Reshaping a small helical binder against an HNH endonuclease

The starting design was an 81-residue helical minibinder with no settled position on its target, an HNH endonuclease from Enterobacterales. Structures and outcomes here are all computational, with each verdict resting on a predicted interface and none on a laboratory assay.

Target sequence: MALTAIRIPESDYLNECFYYEQKTGELFWKHRPLKHFSSSSMQKQLNTRFAGKPAGAFIKTKTGAYRIVRLDGVIYYAHRLIFKMVNGVEPEVVDHIDGNTTNNRIENLRSCTNQDNSKNARLSKTNTSGHTGVSWSHQKKKWWANIVINAKQIYLGSFTDFNKAVEARRNAEIKYGFHDNHGKNRTRFTGETGNER

Starting binder: MEFVLFEMVSIVNQMKALDLDPDEFVELLSQNVDEDIREEYRQLLEAGEEYKEAVRKSDVSEEDWRKYLQAIEILRRLLAQ

Computed backbone of the complex, before any changes:
Amino acid sequence: MALTAIRIPESDYLNECFYYEQKTGELFWKHRPLKHFSSSSMQKQLNTRFAGKPAGAFIKTKTGAYRIVRLDGVIYYAHRLIFKMVNGVEPEVVDHIDGNTTNNRIENLRSCTNQDNSKNARLSKTNTSGHTGVSWSHQKKKWWANIVINAKQIYLGSFTDFNKAVEARRNAEIKYGFHDNHGKNRTRFTGETGNER
Amino acid sequence: MEFVLFEMVSIVNQMKALDLDPDEFVELLSQNVDEDIREEYRQLLEAGEEYKEAVRKSDVSEEDWRKYLQAIEILRRLLAQ
């Protein structure tokens, strides 16, 4: 069976929709701009109803209570939105480190690593890959590499070999003039590229 | 008709993306939609029933056809309340 994952909106759009309060893990609706709506009447109606208020509601499932959010007619798990808002990448599986599914603080959220079926039948409490811009896709069984240049995410490819994904990221860092001291030596936008270089 | 098929398949895709079974998903919808959204679902169900034969005769995949039928059942259950 082919599962079609619902695509999470881009982090720039999410940040126009929501304010994320890191100390509580809560999402709040922002006052959304007109470009999000088909009309100013719709904008006024929804902003009057929601702006400044907590986003979403809790639902109880067989595995726990989760906060869900309806955005533009699509229902999302809040922790998946939060992960993408903070990390800028589409997550595959996002888990709660402490097992409390109502705790959506970013330090309690991780992308699940499934390194070995026989070795890791339960979720690991370690960090994800430990490498910036390299994450595991549980659905595709591949490592994704990416780099953010001037607030734009550039996909470097996907790899079955973890070391290849790390190499692709490191090569991109060299090509685009990245240093370990990010935030101070940002390069300008250089465009999209394939996997390694 | 094409948009009705797309919308119906999207309902089941949402359920699967949330990792919910149909009972859980109907409960989620019943607790988390207002009357405006319920009316949109009512209109979608009515269109889905009307176009059912036409969708089946189209080049729809068996997977999407199964999802279409499942979405009809989900909406029937939701709106029966």
């Amino acid at each position: 069976m082919a599962l079609t994952a619902i695509r999470i909106p881009e982090s720039d759009y999410l940040n126009e929709c929501f304010y994320y309060e890191q100390k509580t893990g809560e999402l709040f609706w922002k006052h959304r701009p007109l470009k999000h709506f088909s009309s100013s009447s719709m904008q006024k109606q929804l902003n009057t109803r929601f702006a400044g208020k907590p986003a979403g509601a809790f639902i109880k499932t067989k595995t726990g209570a989760y906060r869900i959010v309806r955005l533009d007619g699509v229902i999302y798990y809040a922790h998946r939105l939060i992960f993408k808002m903070v990390n800028g990448v589409e997550p595959e599986v996002v888990d709660h480190i402490d097992g409390n599914t109502t705790n959506n603080r970013i330090e309690n959220l991780r992308s699940c690593t499934n390194q070995d079926n026989s070795k890791n039948a339960r979720l690991s409490k370690t960090n994800t890959s430990g490498h910036t811009g390299v994450s595991w896709s549980h659905q595709k069984k591949k490592w994704w590499a990416n780099i953010v240049i001037n607030a734009k995410q550039i996909y470097l490819g996907s790899f079955t070999d973890f070391n290849k994904a790390v190499e692709a990221r490191r090569n991109a860092e060299i090509k685009y003039g990245f240093h370990d001291n990010h935030g101070k030596n940002r390069t300008r936008f250089t465009g999209e590229t394939g996997n390694e270089r | 008709m094409e948009f009705v098929l797309f919308e119906m398949v999207s309902i089941v895709n949402q359920m699967k993306a949330l990792d919910l079974d149909p009972d859980e998903f109907v409960e989620l919808l019943s607790q988390n939609v207002d009357e405006d959204i319920r009316e949109e679902y009512r209109q979608l169900l009515e269109a889905g029933e009307e176009y059912k034969e036409a969708v089946r005769k189209s080049d729809v995949s068996e997977e999407d056809w199964r999802k279409y039928l499942q979405a009809i059942e989900i909406l029937r259950r939701l709106l029966a309340q």

A script chose the replacements, all in the binder. Each round was made from the working design, meaning the best so far, and compared with it.

Round 1 combined Ala17Val, Leu20Ile and Asn32Phe, and ranked lower than the start. The replacements, in helix 1, the following loop and helix 2, made the binder more hydrophobic overall, but its placement stayed uncertain.

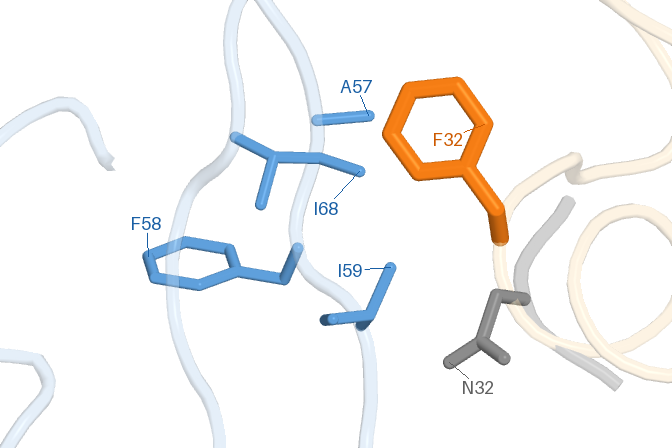
Asn32Phe near target Ala57, Phe58, Ile59 and Ile68, with the old binder laid onto the new pose and, as in all close-ups, the old side chain gray, the new one orange and target residues blue. Only one of the repeated predictions is pictured each time, with dashes for its possible hydrogen bonds; the text counts only contacts that most of the models share.

In round 2, Gln14Asn, Lys16Ala, Leu20Ile and Leu29Ile scored below the start. Two helix 1 side chains became shorter and two leucines changed their branching, with no dependable contacts to explain the drop.

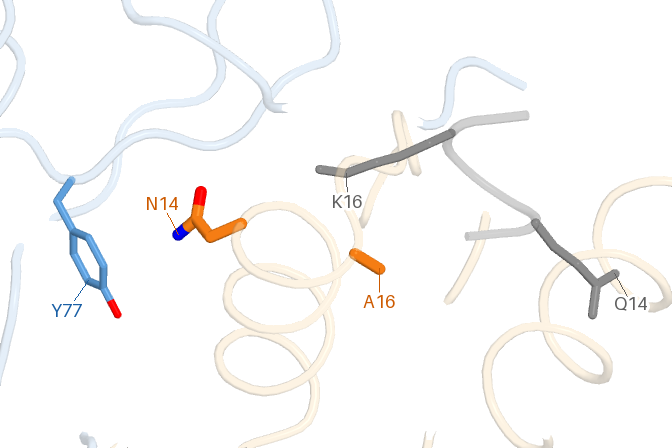
Gln14Asn and Lys16Ala with target Tyr77, the old binder laid onto the new pose.

With Leu18Val, Leu28Lys and Asp34Glu in round 3, the modelled interface deteriorated. The set trimmed a leucine in helix 1, put a charge on helix 2 and lengthened an acidic loop residue. The binder again failed to settle.

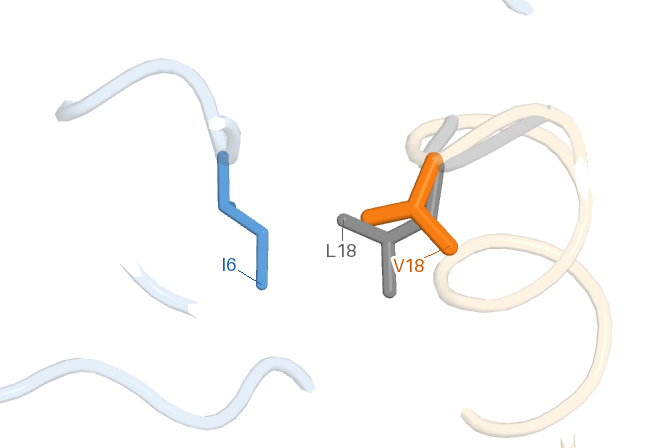
Leu18Val with target Ile6, the old binder laid onto the new pose.

Round 4 tried Ala17Gln alone, which ranked lower. Glutamine offered helix 1 an amide for hydrogen bonding, but no reliable partner could be identified.

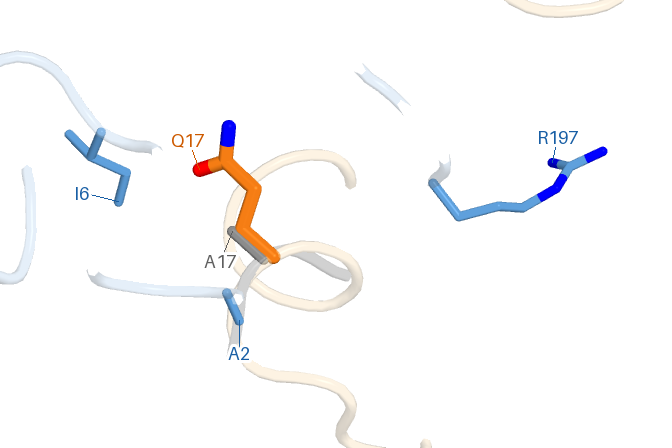
Ala17Gln with target Ala2, Ile6 and Arg197, the old binder laid onto the new pose.

Leu18Tyr, Leu29Asp and Glu63His made up round 5 and scored below the start. Swapping a helix 2 leucine for a charged residue could have been costly, but without a trustworthy complex, the changes in helices 1 and 4 were equally possible causes.

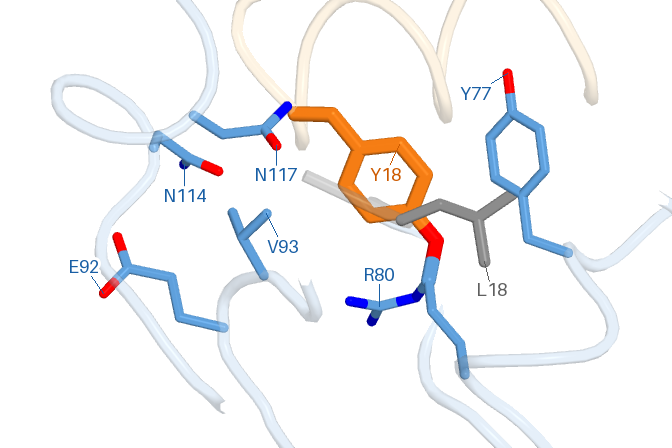
Leu18Tyr with target residues including Tyr77, Arg80, Glu92 and Val93, the old binder laid onto the new pose.

Round 6, Tyr41Gln, also ranked lower. Helix 3 lost an aromatic ring, and the binding site remained undefined.

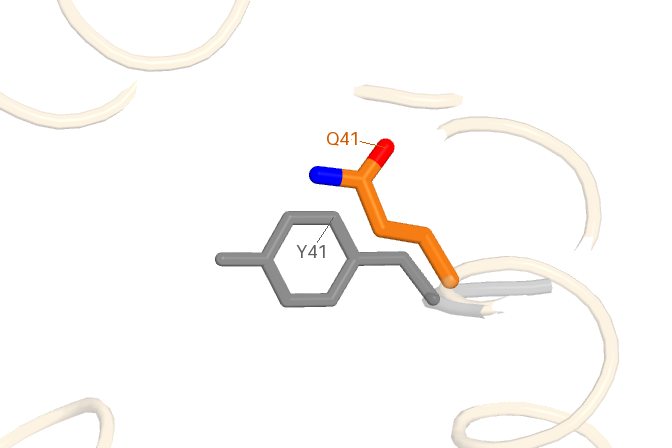
Tyr41Gln, the old binder laid onto the new pose, with no target residue close enough to draw.

Round 7 brought Glu24Thr, Leu28Asn, Ile37Met and Glu63Phe, and the modelled interface deteriorated. Two negative charges disappeared in a set spanning helices 2 to 4, and the uncertain placement left the result unexplained.

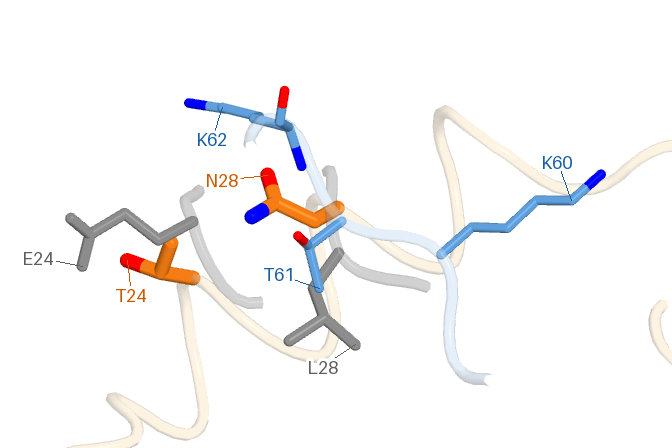
Leu28Asn and Glu24Thr with target Lys60, Thr61 and Lys62, the old binder laid onto the new pose.

Tyr41Glu, in round 8, scored below the start. Like glutamine, glutamate was a poorer choice than tyrosine here, though no contacts showed why. The starting binder was still the working design.

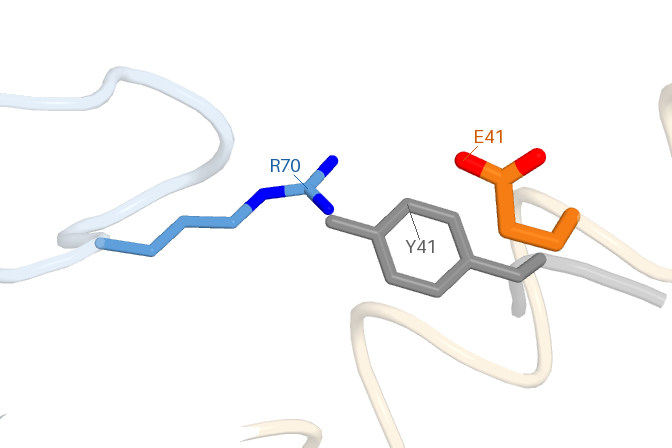
Tyr41Glu with target Arg70, the old binder laid onto the new pose.

Round 9 combined Val12Gly, Asn13Gln and Asn32Leu, and ranked higher. The binder now had a defined position. On helix 2, Leu32 rested against target Ile68 and Ile75, hydrophobic strand residues that plausibly suited leucine better than polar asparagine. On helix 1, Gln13 lay against target Ile6, while Gly12 made no lasting contact. The credit could not be divided, and all three entered the working design.

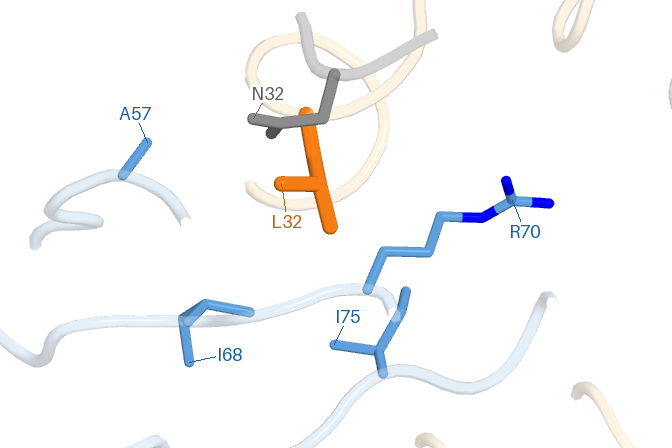
Asn32Leu with target Ala57, Ile68, Arg70 and Ile75.

In round 10, Leu18Tyr scored far below the new working design. Leu18, on helix 1, had nestled against target Ile75, Tyr76 and Tyr77, with a backbone hydrogen bond to Tyr77. With tyrosine, the binder no longer docked reliably. The larger, rigid ring probably did not fit where the chains came so close.

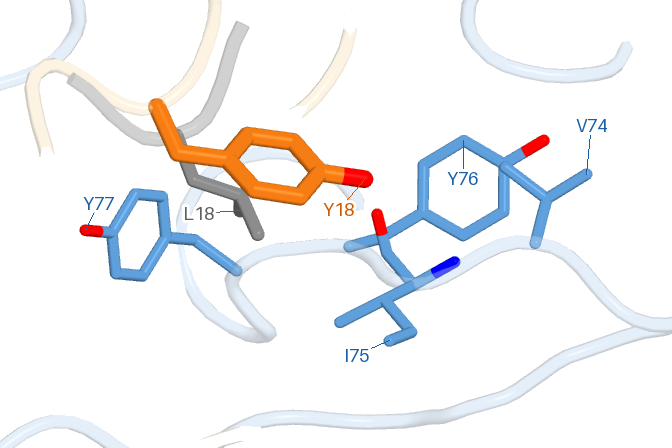
Leu18Tyr with target Val74, Ile75, Tyr76 and Tyr77, the variant laid onto the earlier design's pose.

Round 11 tested Leu28Phe, and the modelled interface deteriorated sharply. Leu28, on helix 2, had touched target Ile59, Ile68 and Ile75. Phenylalanine is also hydrophobic, yet the defined placement vanished, suggesting too little room for a ring.

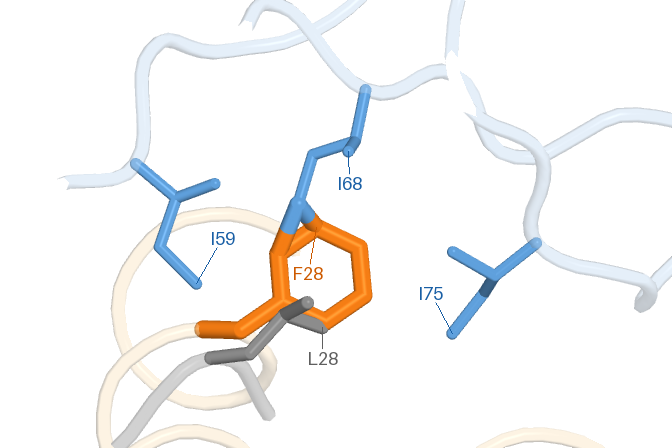
Leu28Phe with target Ile59, Ile68 and Ile75.

Glu24Val, in round 12, ranked far lower. From helix 2, the glutamate had leaned on target Lys62 and hydrogen-bonded to its backbone. Valine's short, nonpolar side chain cannot make that bond, which may be why the binder lost its position.

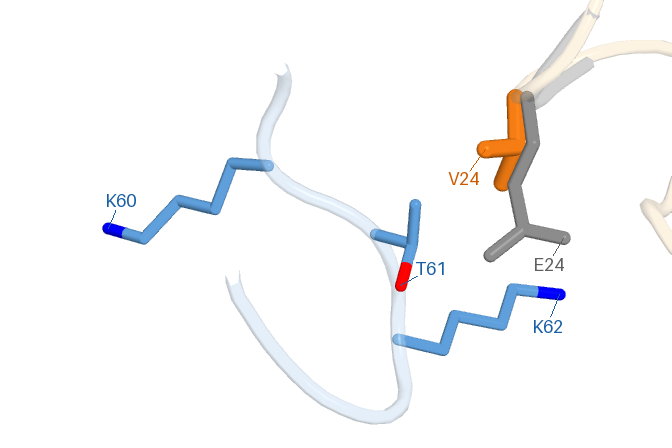
Glu24Val with target Lys60, Thr61 and Lys62, the variant laid onto the earlier design's pose.

Round 13 made the single replacement Leu28Ala, which scored far above the working design and was kept. Of the three target isoleucines that leucine had touched, alanine reached only Ile59. Elsewhere, however, binder Gln14 gained a hydrogen bond to the backbone of target Gly73, binder Ala17 met target Ile6, and binder Leu20 met target Ile59. Binder Phe6 and Val9 left target Leu3, and binder Ile37 left target Arg70. The smaller side chain apparently let the helices seat themselves better, so a residue touching less served the whole interface more.

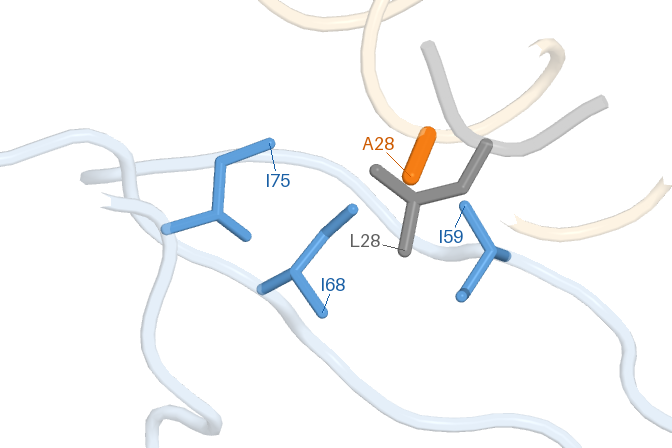
Leu28Ala with target Ile59, Ile68 and Ile75.

With Ile11Leu, Ala17Gln, Gln31Met and Ala54Glu in round 14, the modelled interface improved, and all four were carried forward. Where alanine had only touched target Ile6, Gln17 also reached target Ala5 and hydrogen-bonded to the Ile6 backbone. On helix 2, Gln31 had merely grazed target residues 57 to 59, whereas nonpolar Met31 settled against target Ala57. Positions 11 and 54 had no persistent contacts before or after.

Binder Phe6 and Val9 also returned to target Leu3, and binder Asp64 bonded to its backbone, while binder Gln14 left target Ile6. Ala17Gln had ranked lower in round 4, so it may have needed an already seated binder, or its companions may have supplied the gain.

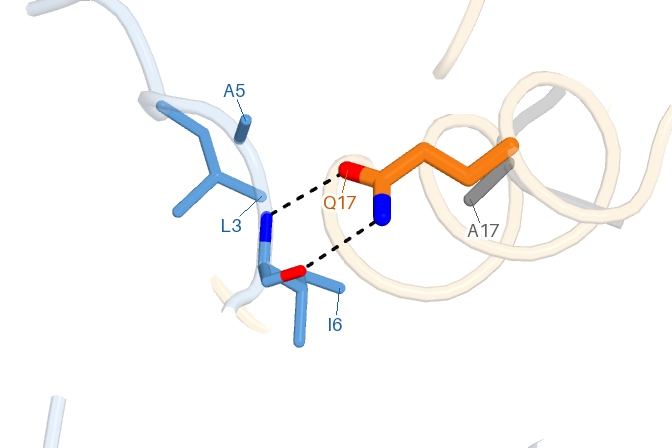
Ala17Gln with target Leu3, Ala5 and Ile6.

Round 15, Ala28Val, ranked lower. Valine restored contact with target Ile68 and Ile75, and binder Phe25 also reached that Ile75. But the bond from binder Gln14 to target Gly73 disappeared, as did the contact between binder Leu20 and target Ile59. Both had arrived with alanine, supporting the idea that even modest bulk here disturbed the fit.

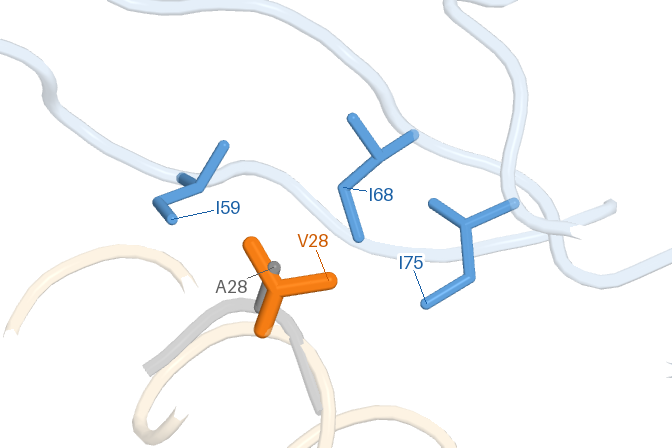
Ala28Val with target Ile59, Ile68 and Ile75.

Gln17His, Leu32Met and Tyr41Trp, in round 16, scored far below the working design. His17 still touched target Ile6 but lost the backbone bond and the contact with target Ala5. Met32 kept leucine's target neighbours, Gly56, Ile68, Arg70 and Ile75. Tyr41 had hydrogen-bonded to target Arg70, whereas tryptophan, lacking the hydroxyl, made no stable contact. Binder Gln14 traded its bond to target Gly73 for contact with target Ile6, and binder Gln13 and Leu29 left target Leu3 and Ile75 respectively. The lost hydrogen bonds were a plausible cause, though no replacement was isolated.

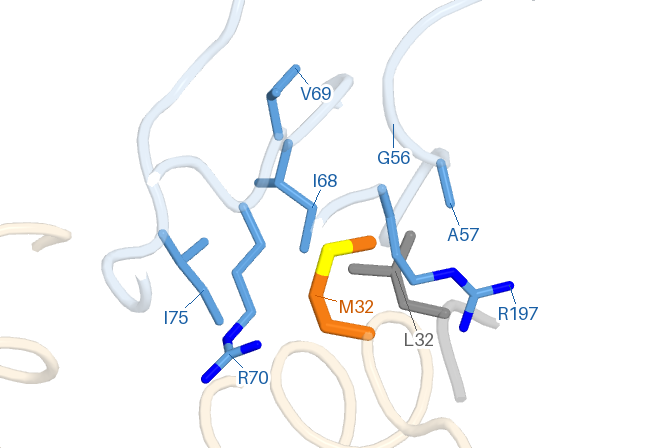
Leu32Met with target residues including Gly56, Ile68, Arg70 and Ile75.

Round 17 combined Gln13Asn, Gln17Glu, Leu29Met and Leu32Trp, and the modelled interface deteriorated greatly. The shorter Asn13 kept target Ile6 but lost target Leu3. Glu17, without glutamine's hydrogen-bond donor, held no regular contact, and Met29 only brushed target Ile75, where leucine had packed. Trp32 added target Val69 to leucine's neighbours, but its bulk may have shifted the binder. Binder Met31 moved from target Ala57 to Ile59 and Ile68, and binder Gln14 and Leu20 again lost their holds on target Gly73 and Ile59.

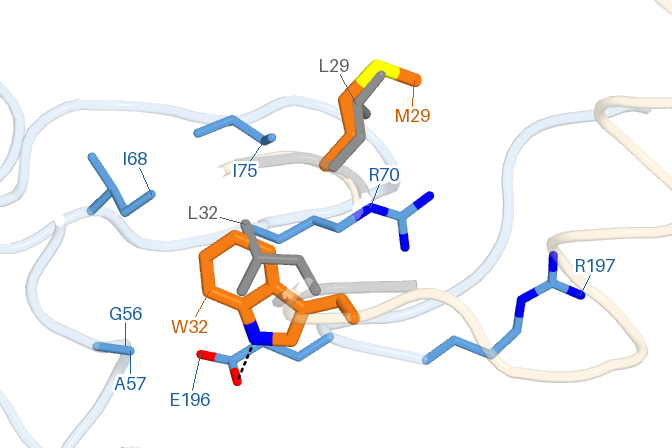
Leu32Trp and Leu29Met with target residues including Gly56, Ala57, Ile68, Arg70 and Ile75, the old binder laid onto the new pose.

The best design overall came from round 14. It carried Ile11Leu, Val12Gly, Asn13Gln, Ala17Gln, Leu28Ala, Gln31Met, Asn32Leu and Ala54Glu, ranked far higher than the start, and had a confidently predicted interface.

Final binder: MEFVLFEMVSLGQQMKQLDLDPDEFVEALSMLVDEDIREEYRQLLEAGEEYKEEVRKSDVSEEDWRKYLQAIEILRRLLAQ

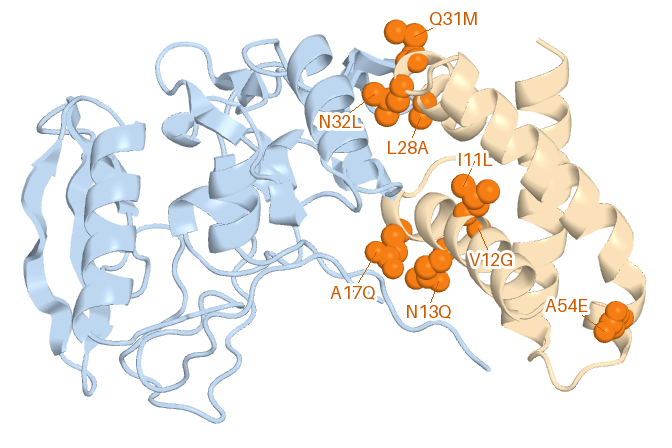
The whole final complex, with the target pale blue, the binder pale orange and side chains that differ from the start as orange spheres.

The predictions favored a binder that covered the target's strand residues Ile59, Ile68 and Ile75 with closely fitted hydrophobic side chains. The clearest evidence was for a small alanine at binder position 28 and for leucine over tyrosine at 18, beside target residues 75 to 77. Binder Leu20, Leu29, Met31 and Leu32 completed that surface, while binder Leu5, Phe6, Val9 and Gln13 lay along the target's N-terminal loop.

Around this core, the models favored polar side chains able to reach the target's backbone: binder Glu24 to Lys62 and, less directly tested, Gln14 to Gly73 and Ile75, Gln17 to Ile6, and Asp64 to Leu3. Binder Tyr41 hydrogen-bonded to target Arg70, and binder Asp21 and Asp34 formed salt bridges with target Lys62 and Arg49. The predictions argued against aromatic rings at 18 or 28, even valine's bulk at 28, and a nonpolar valine at 24. More tentatively, they discouraged rings at 32 and giving up the hydrogen bonds at 17 and 41.